The binder covered a surface of a DUF59 domain-containing protein made up of a proline-containing loop, a neighbouring helix rich in glutamate, and a small hydrophobic patch near the C-terminus. The binder was a nanobody (VHH) of 113 residues, numbered sequentially along its chain and not by an antibody scheme. All structures and effects described here were computed, and none came from a binding measurement.

Target sequence: MAHSEAASTAEQCRTALEDVTDPELPISIVDLGLIYEVTHDDGHVDVDMTLTAMGCPAAQLMVEEVEERLLELSDVESVDVDIVWDPVWTKDKMTEAGKQQLQSLGISV

Starting nanobody sequence: DVQLQASGGGSVQAGGSLRLSCVASQNVANMLQVGWYRQVPGSQRERVALIVRAYPMYAGSVEGRFTISRDNAKNSIYLQMNNLKPEDSAVYYCRAIADGIYWGQGTQVTVSS

Computed backbone of the complex, before any changes:
């Protein structure tokens, strides 16, 4: 409730990314802890995101989905997604909801 | 290149059921994800249900009422929608992720109170 009424464009982007699911794990990329930073300036959104492992063959598809999803927002005119490796992703970056979701499917966290 | 053809929308009374179908031009067994999204005019498109590998996922608002399934022999993805509510009214889109991201054309679902 409060997010949509008070949320900045960057926070609206982060909420929208909850709908982007990892291509191989049944969890959103936000709950998986892949989104490190989202910034917005004058219609341009910059996203720093990471991957759970180097060489992920679906990485470009994930980038495309992030771009597509954010461009659906009215205050977003352009999107740049950077894959970053610092800090290295660890399972501790997952949200508690994400951990519970994977645990319910038998995937240890 | 994957083409997706969605169908099965229509008008129903609250509490009713509909089954959406999405036929793919290529083998759905090889896709990374298949799923259904919906959009009400003036709102953002929202995720309804996905299959990621063998795992179905559902939006909380539809869990227990909707069932996604895949029929590899027919290259089809289905959404069984039970106990429909007026807030389920939307244009429903199927989507697949394979060598790219592919969307079907929408099918309208209208639920009357």
């Amino acid at each position: 409730m409060a997010h949509s009424e008070a949320a900045s464009t960057a926070e609206q982007c982060r909420t929208a990314l909850e709908d982007v699911t990892d291509p191989e794990l049944p969890i959103s990329i936000v709950d998986l802890g892949l989104i490190y930073e989202v910034t917005h300036d004058d219609g341009h959104v910059d996203v720093d995101m990471t991957l759970t492992a180097m060489g992920c063959p679906a990485a470009q598809l994930m980038v495309e989905e992030v771009e597509e999803r954010l461009l659906e927002l009215s205050d977003v005119e352009s999107v740049d997604v950077d894959i970053v490796w610092d800090p290295v992703w660890t399972k501790d970056k997952m949200t508690e909801a994400g951990k519970q979701q994977l645990q319910s499917l038998g995937i240890s966290v | 290149d994957v083409q997706l053809q969605a169908s099965g929308g229509g008008s129903v009374q609250a509490g009713g059921s509909l089954r959406l179908s999405c036929v793919a031009s290529q083998n759905v067994a090889n896709m990374l994800q298949v799923g259904w999204y919906r959009q009400v005019p003036g709102s953002q498109r929202e995720r309804v249900a996905l299959i990621v590998r063998a795992y179905p996922m559902y939006a909380g608002s539809v869990e227990g009422r909707f069932t996604i399934s895949r029929d590899n022999a027919k290259n089809s993805i289905y959404l069984q929608m039970n106990n429909l509510k007026p807030e389920d009214s939307a244009v429903y889109y199927c989507r697949a992720i394979a060598d790219g991201i592919y969307w079907g054309q929408g099918t309208q679902v209208t639920v009357s109170s």

In the starting model, the nanobody's CDR1 and CDR2 lay against target loop residues T21 to P26, with CDR2 also reaching L105. CDR3 met the helix at L61, E64 and E65, and framework residues added hydrogen bonds to target T21, E68 and R69. Each candidate was made from the best design so far, the incumbent, and compared with it. Replacements always refer to the nanobody.

The first candidate combined R95I and G100M in CDR3. R95 had formed a salt bridge with target E65, while G100 only grazed target L61. The pair likely made the nanobody a far looser binder than the incumbent, and no reliable binding arrangement emerged. Isoleucine cannot pair with a carboxylate, and methionine adds bulk where glycine had no side chain, so either could have been responsible.

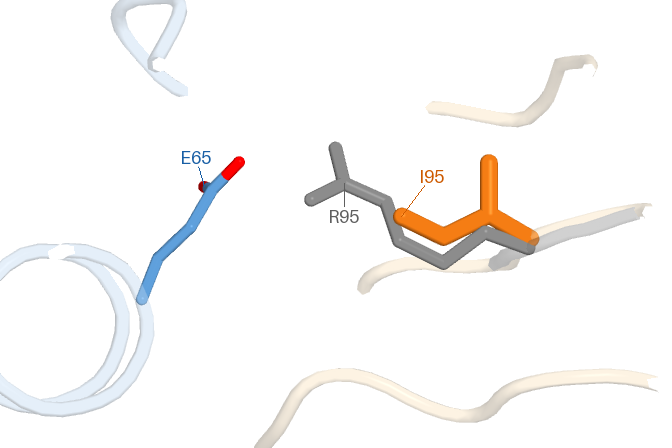
R95I is shown with target E65 on the earlier design's pose, with the old side chain gray, the new one orange and the target blue. Each close-up shows one of several predicted models, with close polar atoms joined by dashes; the text counts only contacts that most of the models share.

V28I lengthened a CDR1 side chain that had no steady contact with the target. The variant was predicted to bind more strongly than the incumbent and took its place. I28 made no steady contact either, so the interface offered no explanation, although an indirect effect on the shape of CDR1 was conceivable.

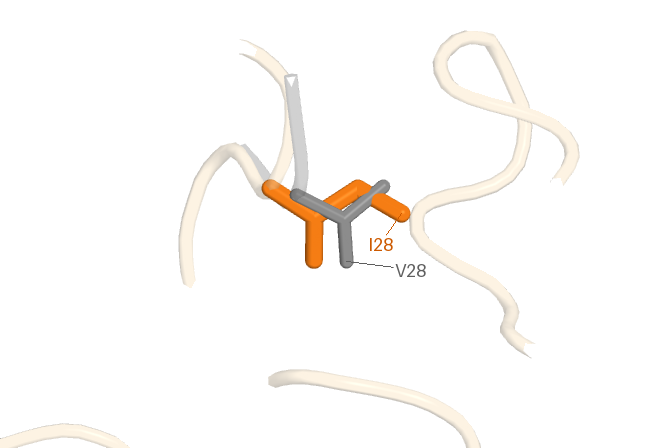
V28I is shown, with no target residue near enough to draw.

V34I made the same chemical change at another CDR1 position without lasting target contact. It was expected to weaken the complex and was not kept. I34 also stayed clear of the target. The extra carbon may have disturbed the nanobody's own packing, but the contacts did not account for the result.

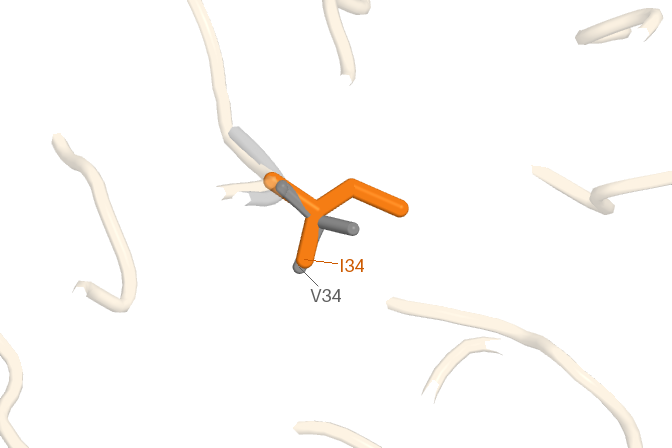
V34I is shown, with no target residue within drawing range.

L50F placed an aromatic ring in CDR2, where leucine had rested against target T21. The replacement severely compromised predicted affinity, and the variant could not be placed on the target with confidence. A flat, wholly nonpolar ring may have been a poor match for the small, partly polar threonine.

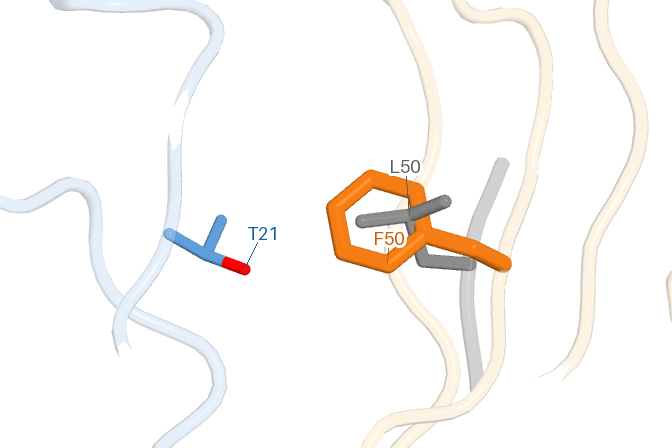
L50F is shown beside target T21.

R53G in CDR2 was paired with A98Y in CDR3. R53 had lain along target E24 and formed a salt bridge with it, whereas A98 only brushed target L61. Together they likely made a much looser binder, with no dependable model of the complex. Glycine gives up both the charge and the contact surface of arginine, a plausible cause, though the tyrosine could also have contributed.

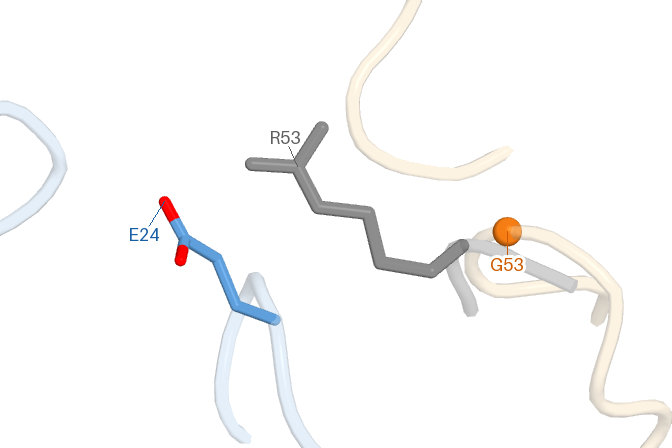
R53G is shown with target E24, overlaid on the earlier design's pose.

R95S and I97V shortened two CDR3 side chains, the arginine paired with target E65 and the isoleucine touching target L61. This variant was predicted to bind far less strongly than the incumbent, and its position on the target was uncertain. Serine cannot replace the charge pair and valine offers less nonpolar surface, so the hold on the helix may have suffered in both places.

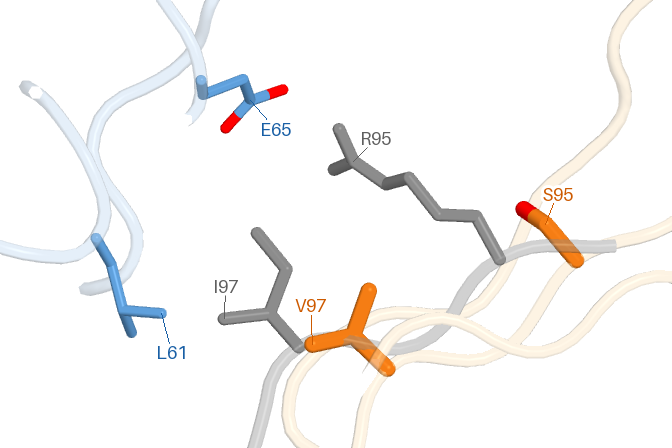
I97V and R95S are shown with target L61 and E65.

The next candidate carried M57L and R95H. M57 in CDR2 had contacted target T21 and P26, and R95 supplied the salt bridge to target E65. The pair was expected to weaken the complex greatly, and no trustworthy arrangement was found. Histidine is shorter than arginine and mostly neutral, while leucine is branched and less adaptable than methionine. Their effects could not be separated.

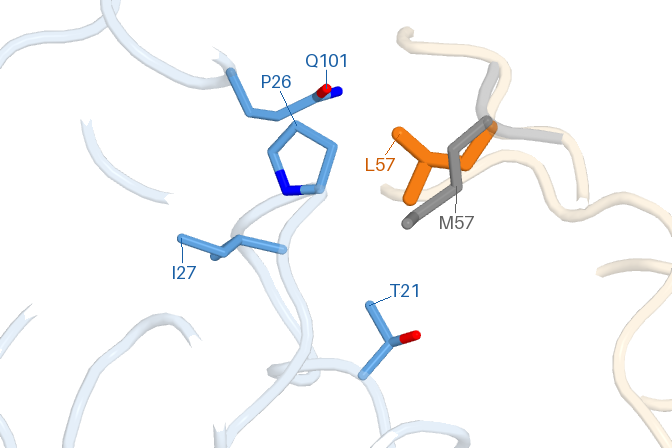
M57L is shown on the earlier design's pose with target T21, P26, I27 and Q101.

L50T and R53Y altered the CDR2 residues that had met target T21 and E24, respectively. They sharply reduced predicted affinity and left the binding mode unresolved. Threonine has less hydrophobic reach than leucine, and tyrosine offers no positive charge to E24, so either might have loosened the grip on the loop.

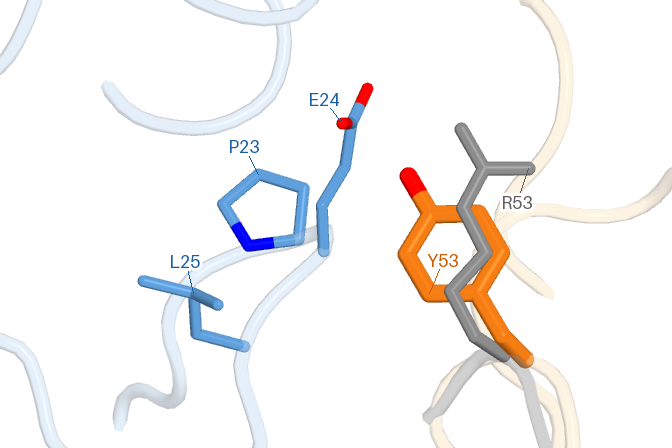
R53Y is shown with target P23, E24 and L25, superposed on the earlier design's pose.

V52M changed a CDR2 valine that had nestled against target E24, L25 and P26. This replacement alone likely made the nanobody a far looser binder, for which no convincing complex was modelled. Both side chains are hydrophobic, which suggested a problem of shape: the contour of the loop may have suited a compact residue better than a long one.

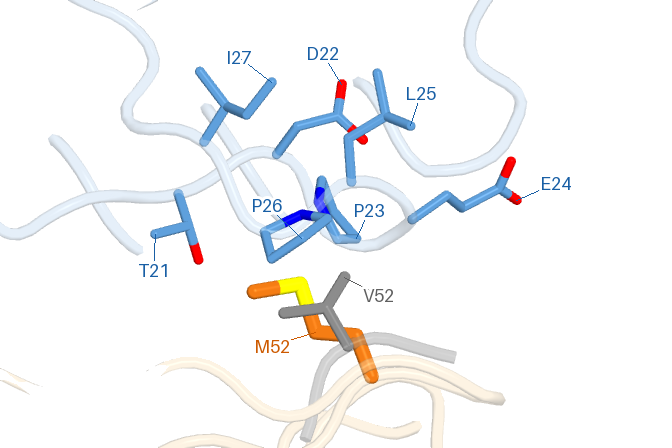
V52M is shown against target residues T21 through I27.

L50Y and Y55F were introduced together in CDR2. In the incumbent, L50 touched target T21, and Y55 lay against target P26, L105 and I107. The variant was predicted to bind less strongly and was set aside. F55 kept the same partners, and Y50 both touched and hydrogen-bonded to T21. Nanobody R47 and R53 gained hydrogen bonds to the backbone of target D19 and E24, respectively. However, nanobody Q33 lost its bond to the D22 backbone and its contact with P23, and nanobody Q44 parted from target L73.

A shift across the interface may have cost more than the new bonds returned. The hydroxyl of Y50 might explain why this candidate fared less poorly than L50F, although Y55F clouded the comparison.

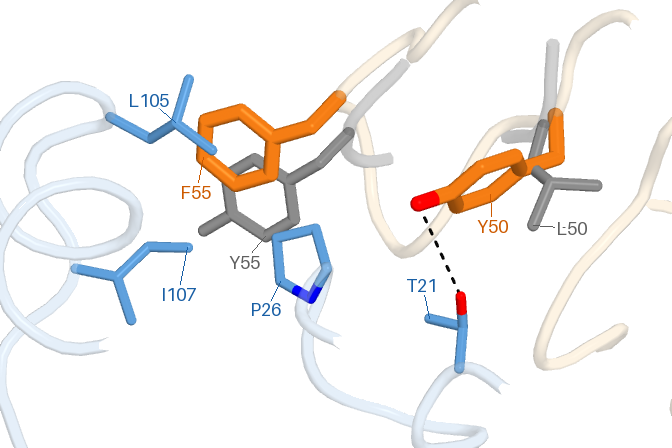
Y55F and L50Y are shown with target T21, P26, L105 and I107.

Y55S removed the ring that had spanned target P26, L105 and I107. It was expected to weaken the complex greatly. S55 reached only P26. Elsewhere, nanobody R45 lost a salt bridge to target E72, and nanobody R47 lost its hydrogen bond to target T21. Serine was evidently too short to cover the hydrophobic patch, and losing that support may have unsettled the framework contacts.

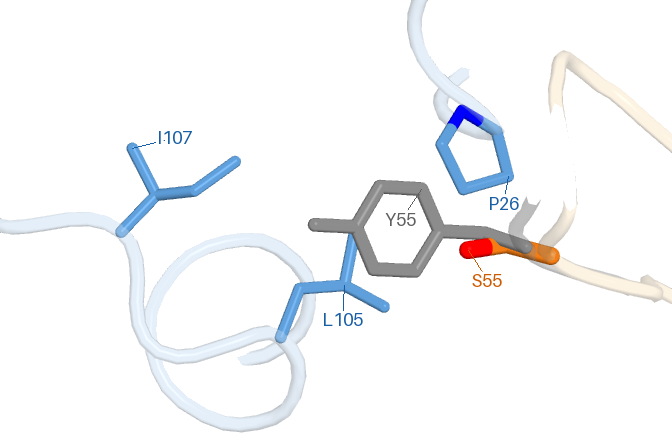
Y55S is shown with target P26, L105 and I107.

Q33V in CDR1 accompanied V52F in CDR2. Q33 had hydrogen-bonded to the backbone of target T21 and D22 and touched P23, while V52 sat against target E24, L25 and P26. The pair badly compromised predicted affinity, and no reliable placement was obtained. A valine side chain cannot make those hydrogen bonds, and phenylalanine may have crowded position 52, as suspected for methionine.

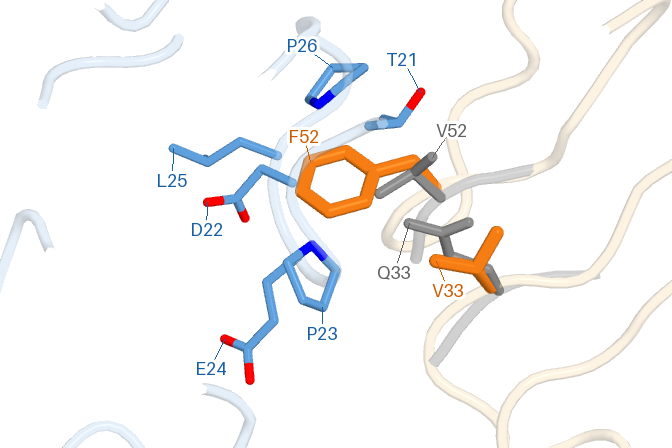
V52F and Q33V are shown on the earlier design's pose with target T21 through P26.

Y55N was combined with I101M. Y55 had covered target P26, L105 and I107, and I101 in CDR3 had leaned on target E64 and E65. These replacements likely made a much looser binder, whose orientation on the target remained uncertain. A small polar residue at position 55 recalled the serine result and could have sufficed, leaving the effect of M101 unknown.

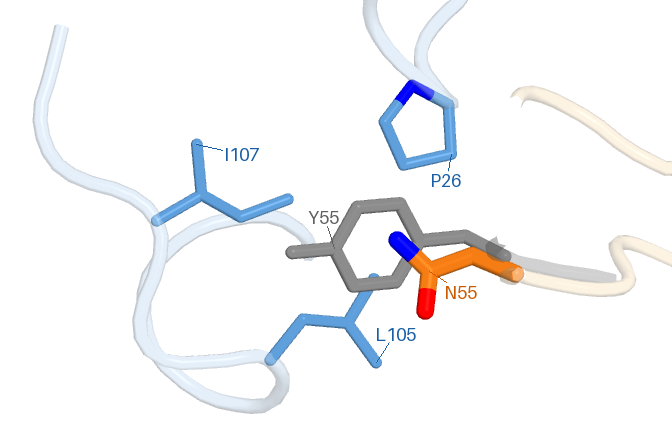
Y55N is shown with target P26, L105 and I107, laid onto the earlier design's pose.

L32K and Q33Y changed adjacent CDR1 residues. L32 had made only glancing contact with target P23, E24, A58 and L61, while Q33 bonded to the target loop's backbone at T21 and D22 and touched P23. The variant was predicted to bind far less strongly, with no well-defined complex. Tyrosine probably could not reproduce the bonds of the glutamine amide, and lysine brought charge to a largely nonpolar spot. Neither was tested alone.

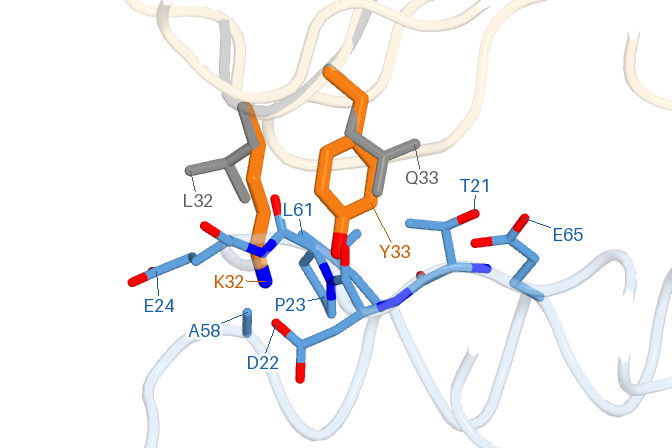
Q33Y and L32K are shown on the earlier design's pose with target T21 through E24, A58, L61 and E65.

I97L and A98R lay side by side in CDR3, where I97 had contacted target L61 and A98 had skimmed it. The pair was expected to strengthen the complex, and this candidate became the incumbent, retaining V28I. L97 now touched target P23 and E65 as well as L61, while R98 still only skimmed L61. Nanobody R45 and R47 gained backbone hydrogen bonds with target R69 and D19, respectively. Leucine's different branching may have let it bridge loop and helix, and arginine may have suited the acidic surface at a distance, but neither could be credited alone.

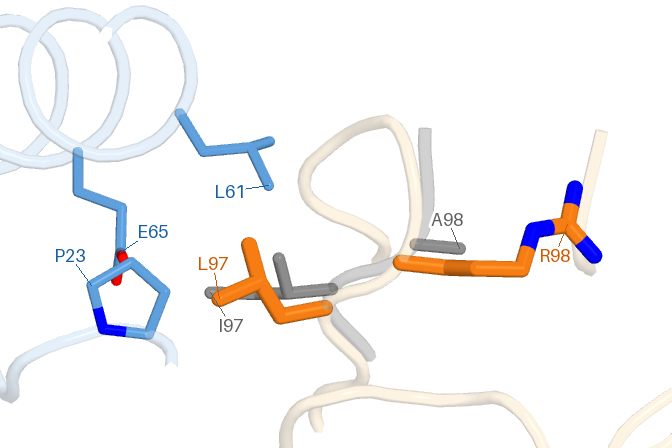
I97L and A98R are shown with target P23, L61 and E65.

Y55T and G100S replaced the tyrosine over target P26, L105 and I107 and the glycine lying loosely beside target L61 and E64. They greatly lowered predicted affinity, and the complex could not be modelled with confidence. Threonine, like serine and asparagine, was probably too small and polar for the hydrophobic patch. Any further cost of losing the flexible glycine was unresolved.

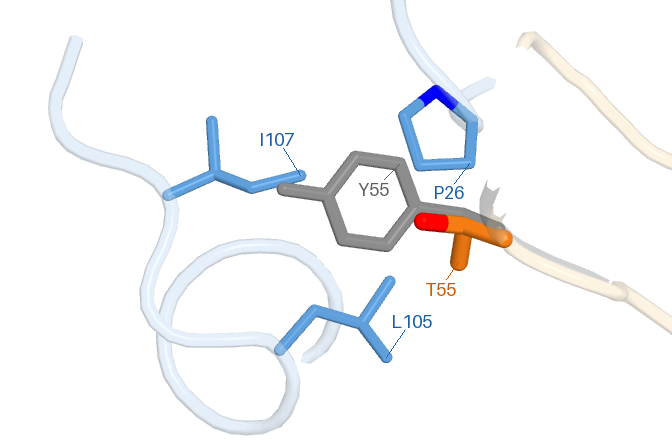
Y55T is shown with target P26, L105 and I107, overlaid on the earlier design's pose.

A54Q and P56L flanked Y55 in CDR2, at positions with no persistent target contact. They likely made the nanobody a tighter binder, and both were carried into a new incumbent. Neither Q54 nor L56 engaged the target steadily, so direct contacts did not explain the gain. Removing the proline might have allowed CDR2 to settle more favorably, though the two effects were not separated.

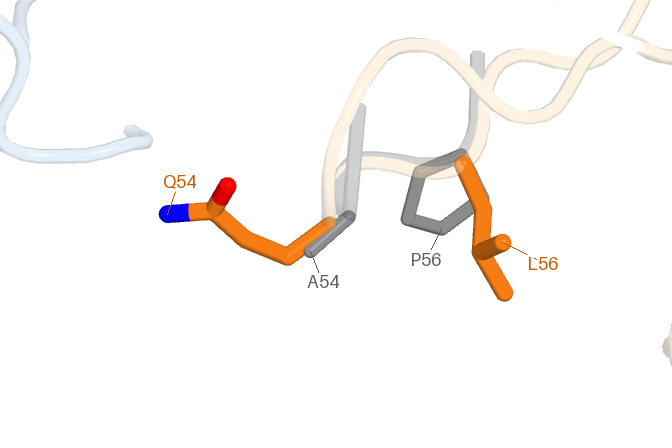
A54Q and P56L are shown, with no target residue close enough to appear.

R95T and L97W changed the CDR3 arginine paired with target E65 and the leucine touching target P23, L61 and E65. The variant was predicted to bind far less strongly than the incumbent and had no dependable binding mode. The charge needed for the salt bridge was again removed, and tryptophan may also have been too large for the space between loop and helix.

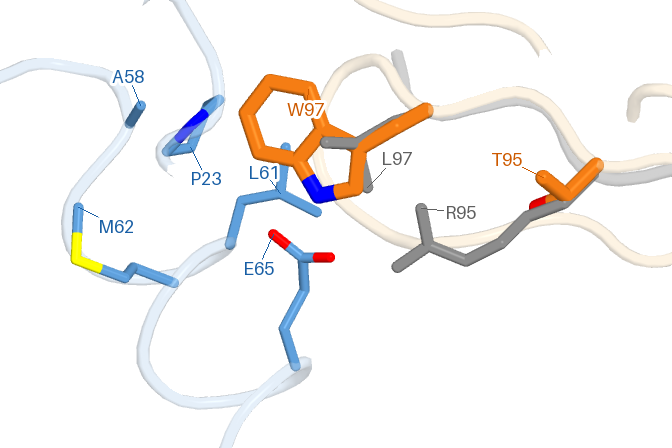
L97W and R95T are shown on the earlier design's pose with target P23, A58, L61, M62 and E65.

M57F put a ring in place of the CDR2 methionine resting on target T21 and P26. It was expected to weaken the complex greatly, and no credible placement resulted. Together with the earlier leucine-containing candidate, this suggested that a slender, flexible chain fitted here better than a ring or a branched one.

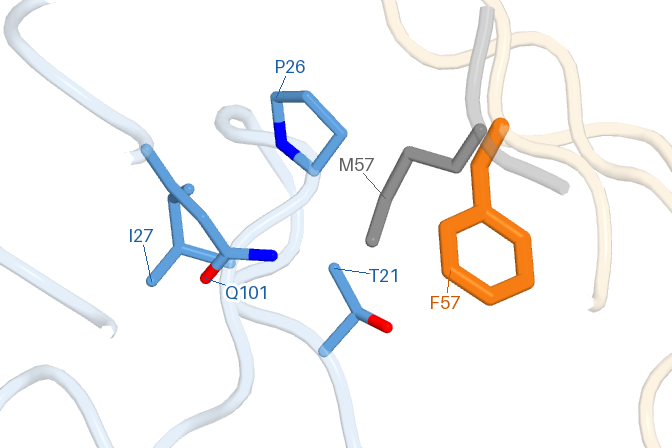
M57F is shown with target T21, P26, I27 and Q101.

The best design overall carried V28I, A54Q, P56L, I97L and A98R. It was predicted to bind far better than the starting nanobody, and its interface was modelled with confidence. Of the five new residues, only L97 made substantial contact with the target.

Final nanobody sequence: DVQLQASGGGSVQAGGSLRLSCVASQNIANMLQVGWYRQVPGSQRERVALIVRQYLMYAGSVEGRFTISRDNAKNSIYLQMNNLKPEDSAVYYCRALRDGIYWGQGTQVTVSS

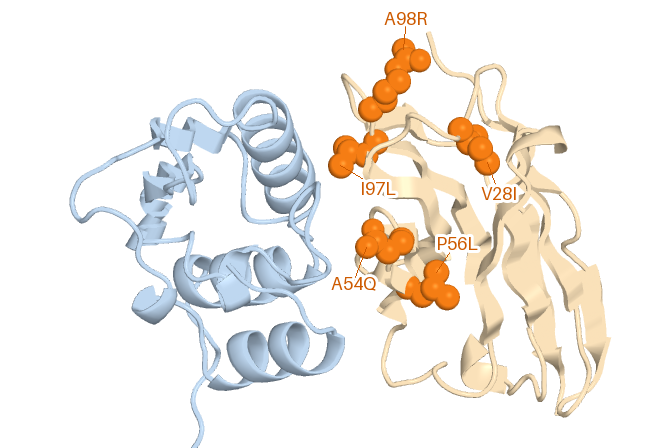
The whole final complex is shown, with the target pale blue, the nanobody pale orange and the side chains that differ from the start as orange spheres.

Against the target loop, the predictions favored a nanobody with glutamine at position 33 to bond to the T21 and D22 backbone, leucine at 50 beside T21, a compact valine at 52 against E24 and L25, and a flexible methionine at 57 over T21 and P26. Position 55 called for a large ring, with tyrosine preferred in the candidates tried, to cover the hydrophobic patch around target P26 and I107. Along the helix, the favored design placed mid-sized aliphatic residues at 97 and 101. Arginines at 53 and 95 matched target E24 and E65, and every candidate lacking either fared far worse in prediction, although each also carried a second replacement. Framework residues Q44, R45, R47 and W103, which were never varied, completed the interface with hydrogen bonds to target R69, D19, T21 and E68.

The predictions disfavored small polar residues at 55, larger side chains at 52, aromatic rings at 50 and 57, and isoleucine at 34. Predicted gains came with the established polar and hydrophobic anchors left intact, through modest reshaping of CDR3 at 97 and 98 and through replacements just outside the interface at 28, 54 and 56.